A nanobody against the helical face of Cmr5

The nanobody covered a surface of the CRISPR type III-B protein Cmr5 made up of a helix near the N terminus, the loop that follows it, and the end of the C-terminal helix with its tail. Much of this surface is charged or polar.

Target sequence: MEPYNLIKESIELYDRIYRSIISKLQDEKKVSNLESSLRARSREMPSLIQEIGLIGALSYCFSKGSEYEEIIKIIEGESNKDKIKEYAKKTDAGYSIYLYILLNAINHTKLLQVEINKPYEAIKQLSINLNKTRIIERMIFPYLLQIKRLCEASLRSGEEV

Starting nanobody: QVQLQESGGGLVQAGGSLRLSCTTSGLGNDIIYYSWFRQAPGEEREFVGAIYGLSGSTDYADSVKGRFTISRDNAKNTFYLQMNSLKTEDTAVYYCAARGRRTGGGLQPKTYWGQGTQVTVSS

Computed backbone of the complex, before any changes:
Amino acid sequence: MEPYNLIKESIELYDRIYRSIISKLQDEKKVSNLESSLRARSREMPSLIQEIGLIGALSYCFSKGSEYEEIIKIIEGESNKDKIKEYAKKTDAGYSIYLYILLNAINHTKLLQVEINKPYEAIKQLSINLNKTRIIERMIFPYLLQIKRLCEASLRSGEEV
Amino acid sequence: QVQLQESGGGLVQAGGSLRLSCTTSGLGNDIIYYSWFRQAPGEEREFVGAIYGLSGSTDYADSVKGRFTISRDNAKNTFYLQMNSLKTEDTAVYYCAARGRRTGGGLQPKTYWGQGTQVTVSS
Repeated sequence: MEPYNLIKESIELYDRIYRSIISKLQDEKKVSNLESSLRARSREMPSLIQEIGLIGALSYCFSKGSEYEEIIKIIEGESNKDKIKEYAKKTDAGYSIYLYILLNAINHTKLLQVEINKPYEAIKQLSINLNKTRIIERMIFPYLLQIKRLCEASLRSGEEV
Repeated sequence: QVQLQESGGGLVQAGGSLRLSCTTSGLGNDIIYYSWFRQAPGEEREFVGAIYGLSGSTDYADSVKGRFTISRDNAKNTFYLQMNSLKTEDTAVYYCAARGRRTGGGLQPKTYWGQGTQVTVSS
């Protein structure tokens, strides 16, 4: 099976997330909670997937994050400035953004197609397709490492301010 | 060290055009994006548009799409905001900004701001 260029897809996805949310925040004196949270998730999640598997990691992000549907609206262009500022204050925003990253990474493998706006259904699909889930888990690791590198290069942590 | 300076603001009649310039120093090649923001009296600073890193992709606020264009001249360390079909609602102080990328050279992933230039659109 000809592999799709997952690294290219990861860069394009990150660019969309950055343009839709991060670039529109203007307070240079404070690192937004969203920026810090996403950076932290990007560093921890590849290791977590190795520890508890892809289904475990998806379930973790789903349980920890809030307002996932608002995140989709923001990233896909249906939000205004006031919503972005409001969401930027939430310390759990990184879990919802990372859930979005994971669901897109799954779809980019072309081995399964999940609905981005239905994360619970995506978890159920993976649980009944365990052979494909294992393959997907390994295929997306470079994708997630590229996301980590982009986050490290472009986002601040709270300690850096 | 890092400096951004806007120029080209002024008074223009509605329907007219104006080009703002932002001259940069200290930024090198370690920039995620270049952008413009504006602030009208009594309002919060709002995003106008940006031009991104390697892709060269652009993004604009809905209120200015189709009328404003961001471009860059690397040889002059300058980026521009071309504003066409100006409306009285475009009256604001316009700020240029650049977002740094973390590198070994000391540039930080934060937004660096210019001083602002006034644009006034009269009817």

Residues are numbered sequentially along each chain, not by an antibody scheme. All structures were computed, and whether a change helped or harmed binding was a prediction that no measurement confirmed.

In the starting design, CDR1 and CDR2 lay against target Tyr18, Arg19, Ser23 and Lys24, while CDR3 covered target Glu152 to Arg156. Each step was applied to the best design so far, called the template, and compared with it.

1. With Arg101→Phe in CDR3, the modelled interface deteriorated. The arginine had rested against target Ala153. The variant could not be placed reliably on the target, so it was unclear whether the lost charge or the rigid ring was responsible. The starting design remained the template.

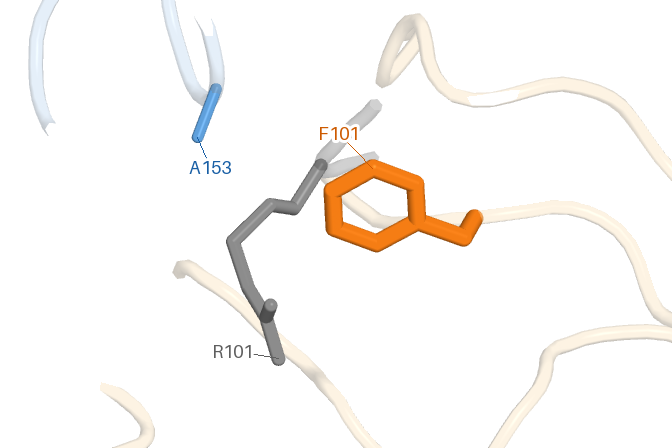
Arg101→Phe beside target Ala153, overlaid on the template's pose, with the old side chain gray, the new one orange and the target blue. Throughout, dashed lines are the polar contacts of just the one model drawn; the text counts only contacts that most of the models share.

2. Tyr52→Phe and Asp59→Ile in CDR2 came with Pro109→Leu in CDR3, and the modelled interface deteriorated. These changes removed the hydroxyl of Tyr52, which had hydrogen-bonded to target Ser23, a salt bridge to target Lys24, and a proline ring seated on target Ser154 to Arg156. No dependable pose emerged to show which loss mattered, and none of the changes was kept.

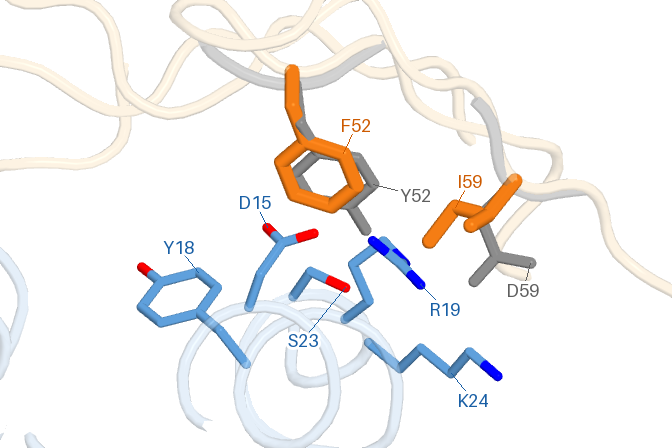
Tyr52→Phe and Asp59→Ile, overlaid on the template's pose, near target Arg19, Ser23 and Lys24.

3. Tyr52→Met, Arg101→Phe and Gln108→Asn improved the modelled interface greatly. Met52 gave up the hydrogen bond to target Ser23 and settled against Tyr18 and Arg19. In CDR3, Phe101 covered target Ala153 and Ser154, and Asn108 met target Arg156 and hydrogen-bonded to the Ser157 backbone, where glutamine had made no lasting contact. Since Phe101 alone had been unfavorable, the gain probably depended on one or both of its companions. This variant became the template.

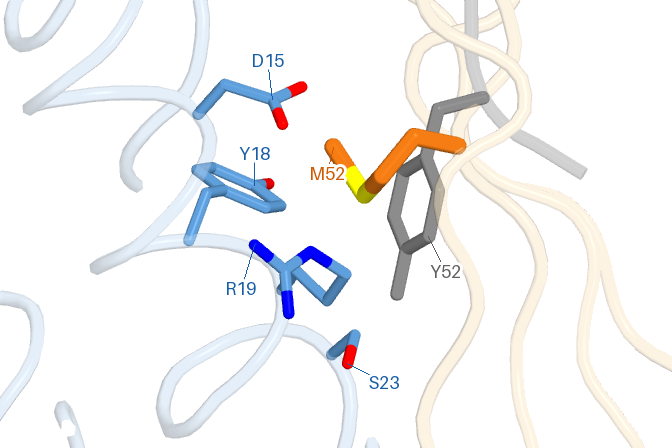
Tyr52→Met among target Asp15, Tyr18, Arg19 and Ser23.

4. After Thr58→Tyr, Asp59→Phe and Asn108→His, the modelled interface deteriorated sharply. Thr58 had only grazed target Arg19, but Asp59 had paired with target Lys24 and Asn108 with the target's Ser157 backbone. Larger rings may have disrupted those polar pairings, although the variant's position was too uncertain to tell. The template stood.

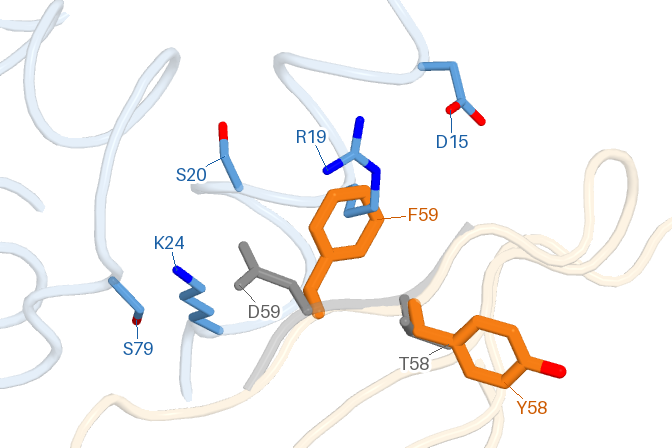
Thr58→Tyr and Asp59→Phe, overlaid on the template's pose, near target Arg19, Ser20 and Lys24.

5. Ile32→Val in CDR1 and Ser55→Thr in CDR2 improved the modelled interface, and both were carried forward. Val32 still touched target Tyr18 and Ser154. Thr55 kept the hydrogen bond to target Asp15 and, with its extra methyl group, also packed against it. Binder Ser57 gained a hydrogen bond to the same aspartate, while Asp59 lost its packing on target Lys24. A better fit around Asp15 was a plausible cause, but neither change was tested alone.

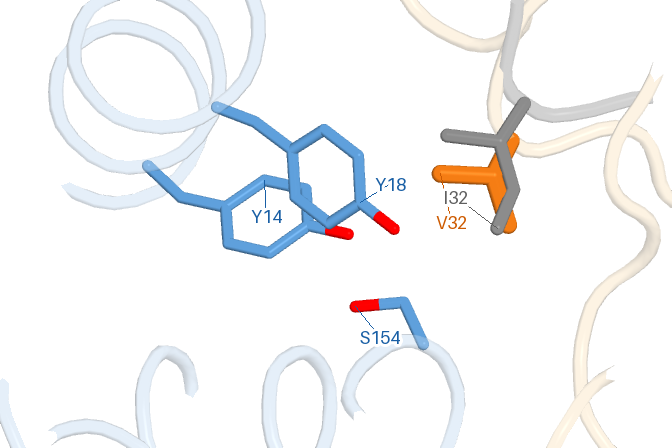
Ile32→Val with target Tyr14, Tyr18 and Ser154.

6. Tyr33→Arg in CDR1 was combined with Leu54→Ser and Thr55→Ala in CDR2, and the modelled interface deteriorated severely. Tyr33 had lain on target Tyr18 and Ser23, and Leu54 had just reached target Tyr14 and Leu150. Alanine lacks the hydroxyl that Thr55 had offered target Asp15, and the arginine put a positive charge near a basic part of the target. Either may have hurt, but there was no trustworthy pose, and the variant was dropped.

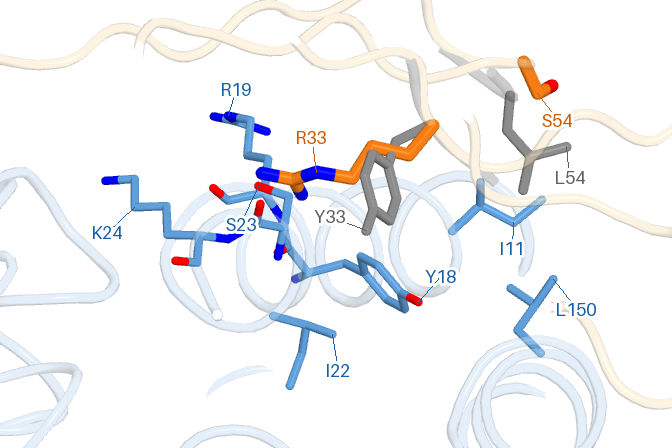
Tyr33→Arg and Leu54→Ser, overlaid on the template's pose, near target Tyr18, Arg19, Ser23 and Leu150.

7. Leu107→Pro in CDR3 improved the modelled interface and entered the template. Neither residue made steady contact with the target, so contacts did not explain the gain. Proline restricts the backbone and may have favored a loop shape that suited its neighbors Asn108 and Pro109.

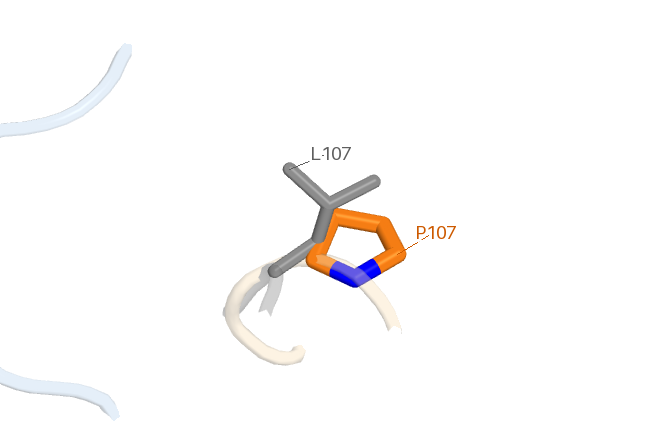
Leu107→Pro, with no target residue near enough to be drawn.

8. With Tyr33→Val, Ser57→Phe and Gly100→Gln, one in each CDR, the modelled interface deteriorated. Val33 still reached target Tyr18 but no longer Ser23. Phe57 stayed against target Arg19 without serine's hydrogen bond to Asp15, and Gln100 found no stable partner. New contacts from binder Ser35 to target Gln26 and from binder Phe47 to target Ser23 apparently did not compensate. The template was unchanged.

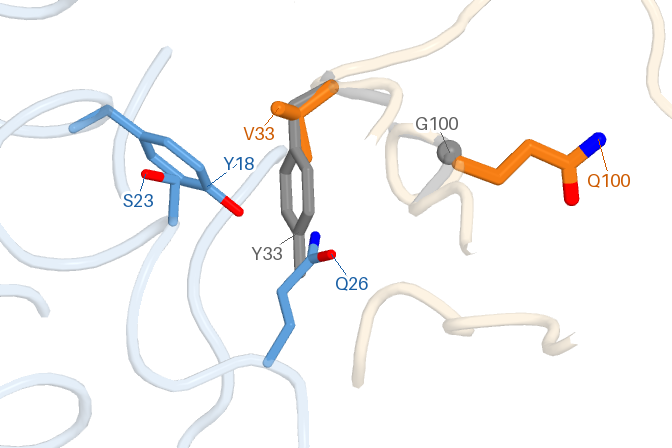
Tyr33→Val and Gly100→Gln with target Tyr18, Ser23 and Gln26.

9. Phe101→Ile and Asn108→Ser made the modelled interface deteriorate markedly and were discarded. In the template, Phe101 had spread across target Leu150, Ala153 and Ser154, while Asn108 had engaged target Arg156, Glu160 and the Ser157 backbone. The smaller replacements may have fallen short of these partners, but the model gave no reliable placement to confirm this.

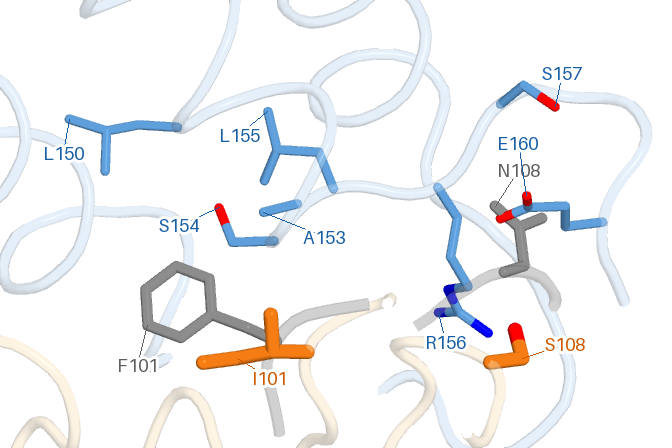
Phe101→Ile and Asn108→Ser near target Leu150, Ala153, Ser154, Arg156, Ser157 and Glu160.

10. The same positions received Phe101→Tyr and Asn108→Lys, and the modelled interface deteriorated steeply. Tyr101 held on to target Ala153 and Ser154 but lost Leu150, a nonpolar partner poorly suited to a hydroxyl. Lys108 lost the backbone hydrogen bond and only brushed target Glu160, perhaps because target Arg156 repelled it. Binder Arg99 also stopped packing against that arginine. Neither change was adopted.

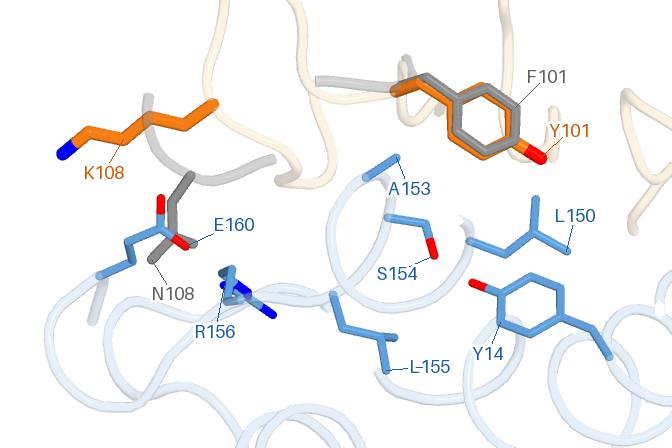
Phe101→Tyr and Asn108→Lys with target Leu150, Ala153, Ser154, Arg156 and Glu160.

11. Under Thr55→Ser and Ser57→His, the modelled interface deteriorated. Both new residues hydrogen-bonded to target Asp15, and His57 added a bond to target Arg19. However, Ser55 no longer packed against Asp15, and binder Phe101 lost touch with target Leu150. This suggested that close fit counted for more here than an extra hydrogen bond. Thr55 and Ser57 stayed in the template.

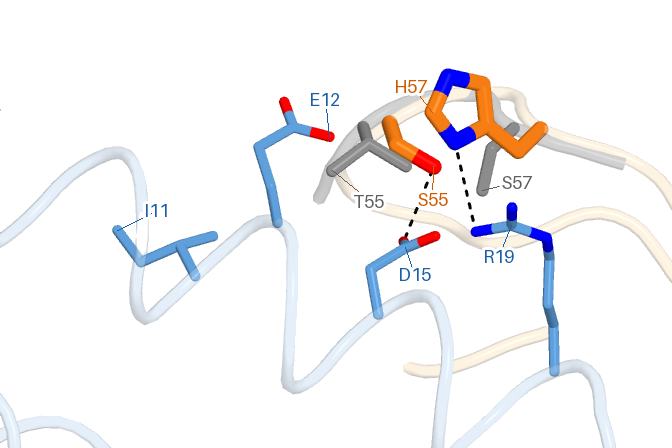
Thr55→Ser and Ser57→His with target Ile11, Glu12, Asp15 and Arg19.

12. Ser57→Ile was paired with Pro109→Ala, and the modelled interface deteriorated greatly. Isoleucine's side chain could not replace the hydrogen bond to target Asp15, and alanine removed the ring that had rested on target Ser154, Leu155 and Arg156. Both CDR2 and CDR3 may have lost support, though no credible pose was obtained. The pair was rejected.

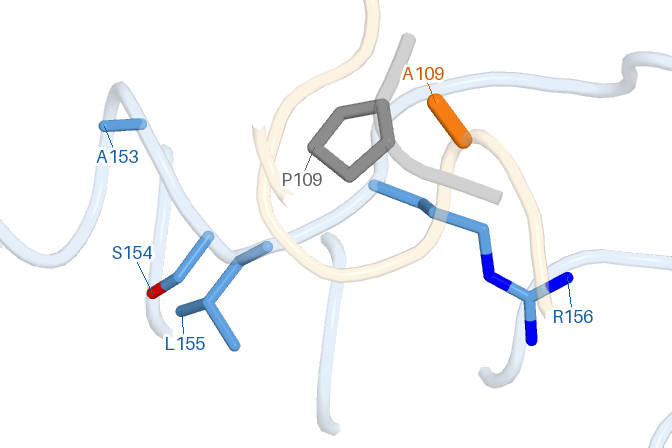
Pro109→Ala, overlaid on the template's pose, beside target Ala153 to Arg156.

13. Following Tyr33→Met and Gly100→Ser, the modelled interface deteriorated. Met33 preserved the contacts with target Tyr18 and Ser23 and also reached Gln26, whereas Ser100 lost glycine's faint contact with target Ala153. The binder's framework gained contacts around target Ser23 to Asp27, but its Glu44 and Glu46 lost their salt bridges to target Lys85 and Lys81, and its Arg45 lost a backbone hydrogen bond to target Gln26. The nanobody may have shifted as a whole. The template was retained.

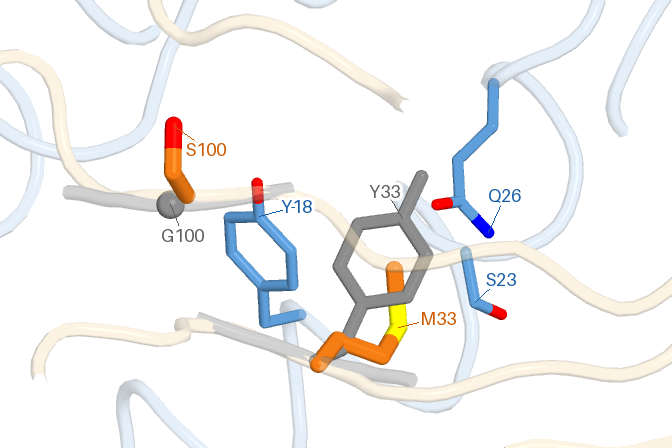
Tyr33→Met and Gly100→Ser with target Tyr18, Ser23 and Gln26.

14. Ser57→Leu alone caused the modelled interface to deteriorate sharply and was not kept. Serine had hydrogen-bonded to target Asp15 while lying against Arg19, and the leucine variant had no well-defined pose. The likely reading was that a bulky, nonpolar side chain fitted poorly beside these charged residues, consistent with the steps that included phenylalanine or isoleucine here.

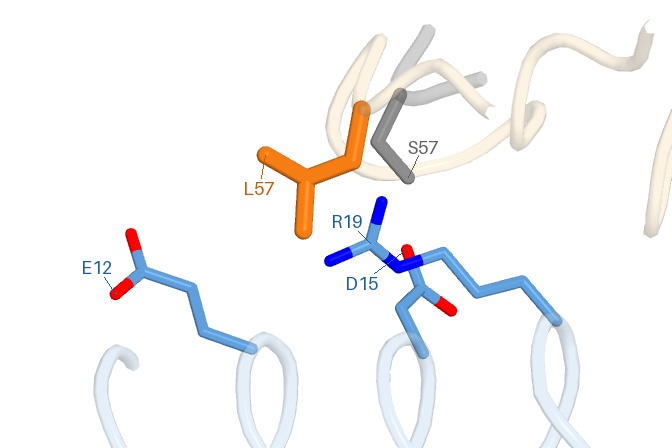
Ser57→Leu near target Glu12, Asp15 and Arg19.

15. With Met52→Phe, the modelled interface deteriorated severely. The ring kept target Tyr18 and Arg19 but exchanged Asp15 for Ser23, much like the original tyrosine. Some contacts formed elsewhere, yet binder Tyr33, Phe37 and Glu44 parted from target Ser23, Gln26 and Lys85, respectively. Flexible methionine probably followed the helix surface better than a rigid ring could, and it remained in the template.

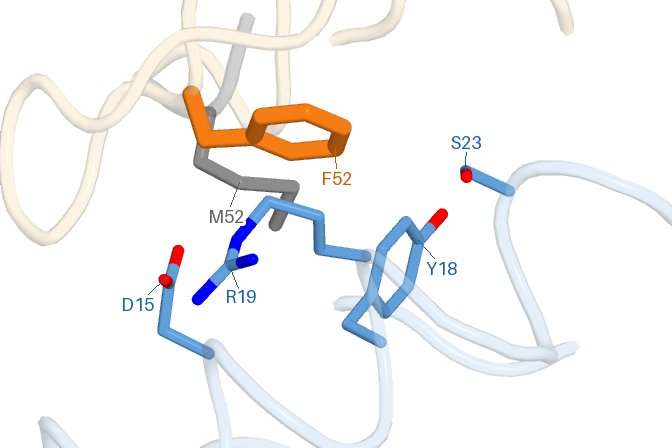
Met52→Phe among target Asp15, Tyr18, Arg19 and Ser23.

16. Ala50→Gly in CDR2 came with Arg102→Trp in CDR3, and the modelled interface deteriorated greatly. Glycine lost a light touch on target Ser23. Trp102 kept the packing and backbone hydrogen bond with target Ala153 and removed a like charge near target Arg39. Any relief seemed outweighed by losses elsewhere, including the hydrogen bonds from binder Ser57 to target Asp15 and from the binder's Arg45 backbone to target Gln26. Both changes were set aside.

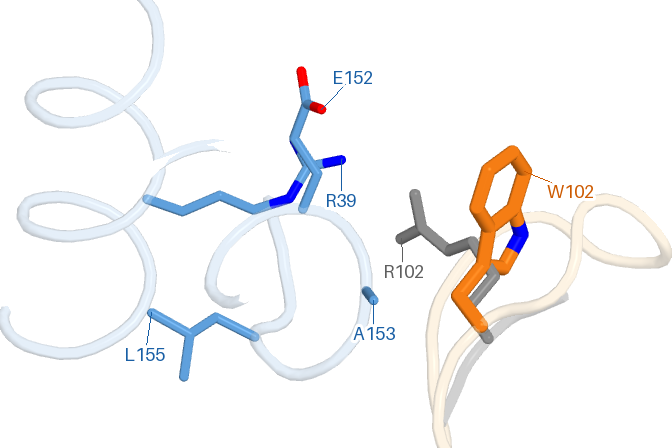
Arg102→Trp with target Arg39, Glu152, Ala153 and Leu155.

17. Asp30→Asn in CDR1 and Thr111→Ile in CDR3 improved the modelled interface and were kept. Position 30 had no steady target contact before or after, but Ile111 lay against target Gln26, which threonine had not held. Binder Arg45 gained a salt bridge to target Glu28, and Arg102 a hydrogen bond to the target's Leu155 backbone, while Asn108 switched backbone partners from target Ser157 to Val161. The added packing offered a direct explanation, although removing the charge at position 30 may also have contributed.

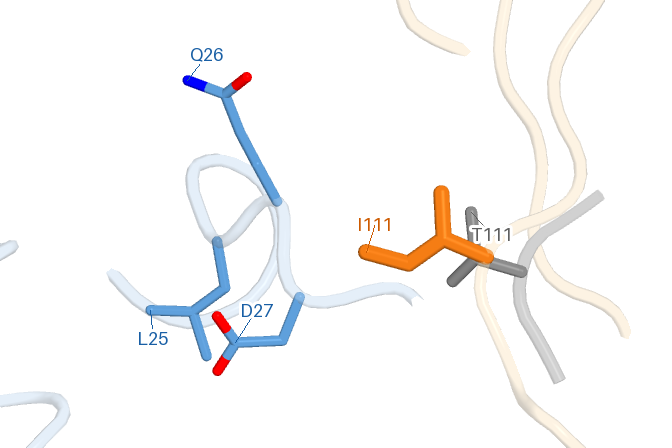
Thr111→Ile beside target Leu25, Gln26 and Asp27.

The design from step 17 was the best overall, with a confidently modelled interface that was greatly improved over the start. It carried Asp30→Asn, Ile32→Val, Tyr52→Met, Ser55→Thr, Arg101→Phe, Leu107→Pro, Gln108→Asn and Thr111→Ile.

Final nanobody: QVQLQESGGGLVQAGGSLRLSCTTSGLGNNIVYYSWFRQAPGEEREFVGAIMGLTGSTDYADSVKGRFTISRDNAKNTFYLQMNSLKTEDTAVYYCAARGFRTGGGPNPKIYWGQGTQVTVSS

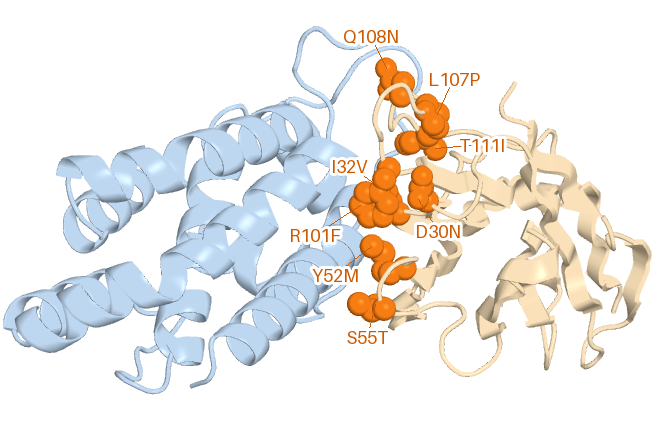
The whole final complex, with the target pale blue, the binder pale orange and side chains that differ from the start as orange spheres.

On the target's N-terminal helix, the predictions favored binder Val32, Tyr33 and a flexible Met52 around Tyr18, with small hydroxyl-bearing residues, Thr55 and Ser57, facing Asp15. At the target's C-terminal end, they favored a CDR3 with Phe101 and Arg102 against Ala153, Asn108 bonding to the tail's backbone, and prolines at 107 and 109. Phe101 was favored only alongside other changes. In the preferred model, binder Phe37, Arg45, Ile111 and Trp113 surrounded target Gln26, and the acidic Glu44, Glu46 and Asp59 paired with target lysines, although framework positions were never varied.

The clearest things to avoid, each predicted from a single change, were phenylalanine in place of Met52 and leucine in place of Ser57. With less certainty, because the changes came in groups, the predictions also disfavored other large residues at 57, nonpolar residues at 59, a side chain at 100, and the replacements tried for Tyr33, Thr55, Asn108 and Pro109.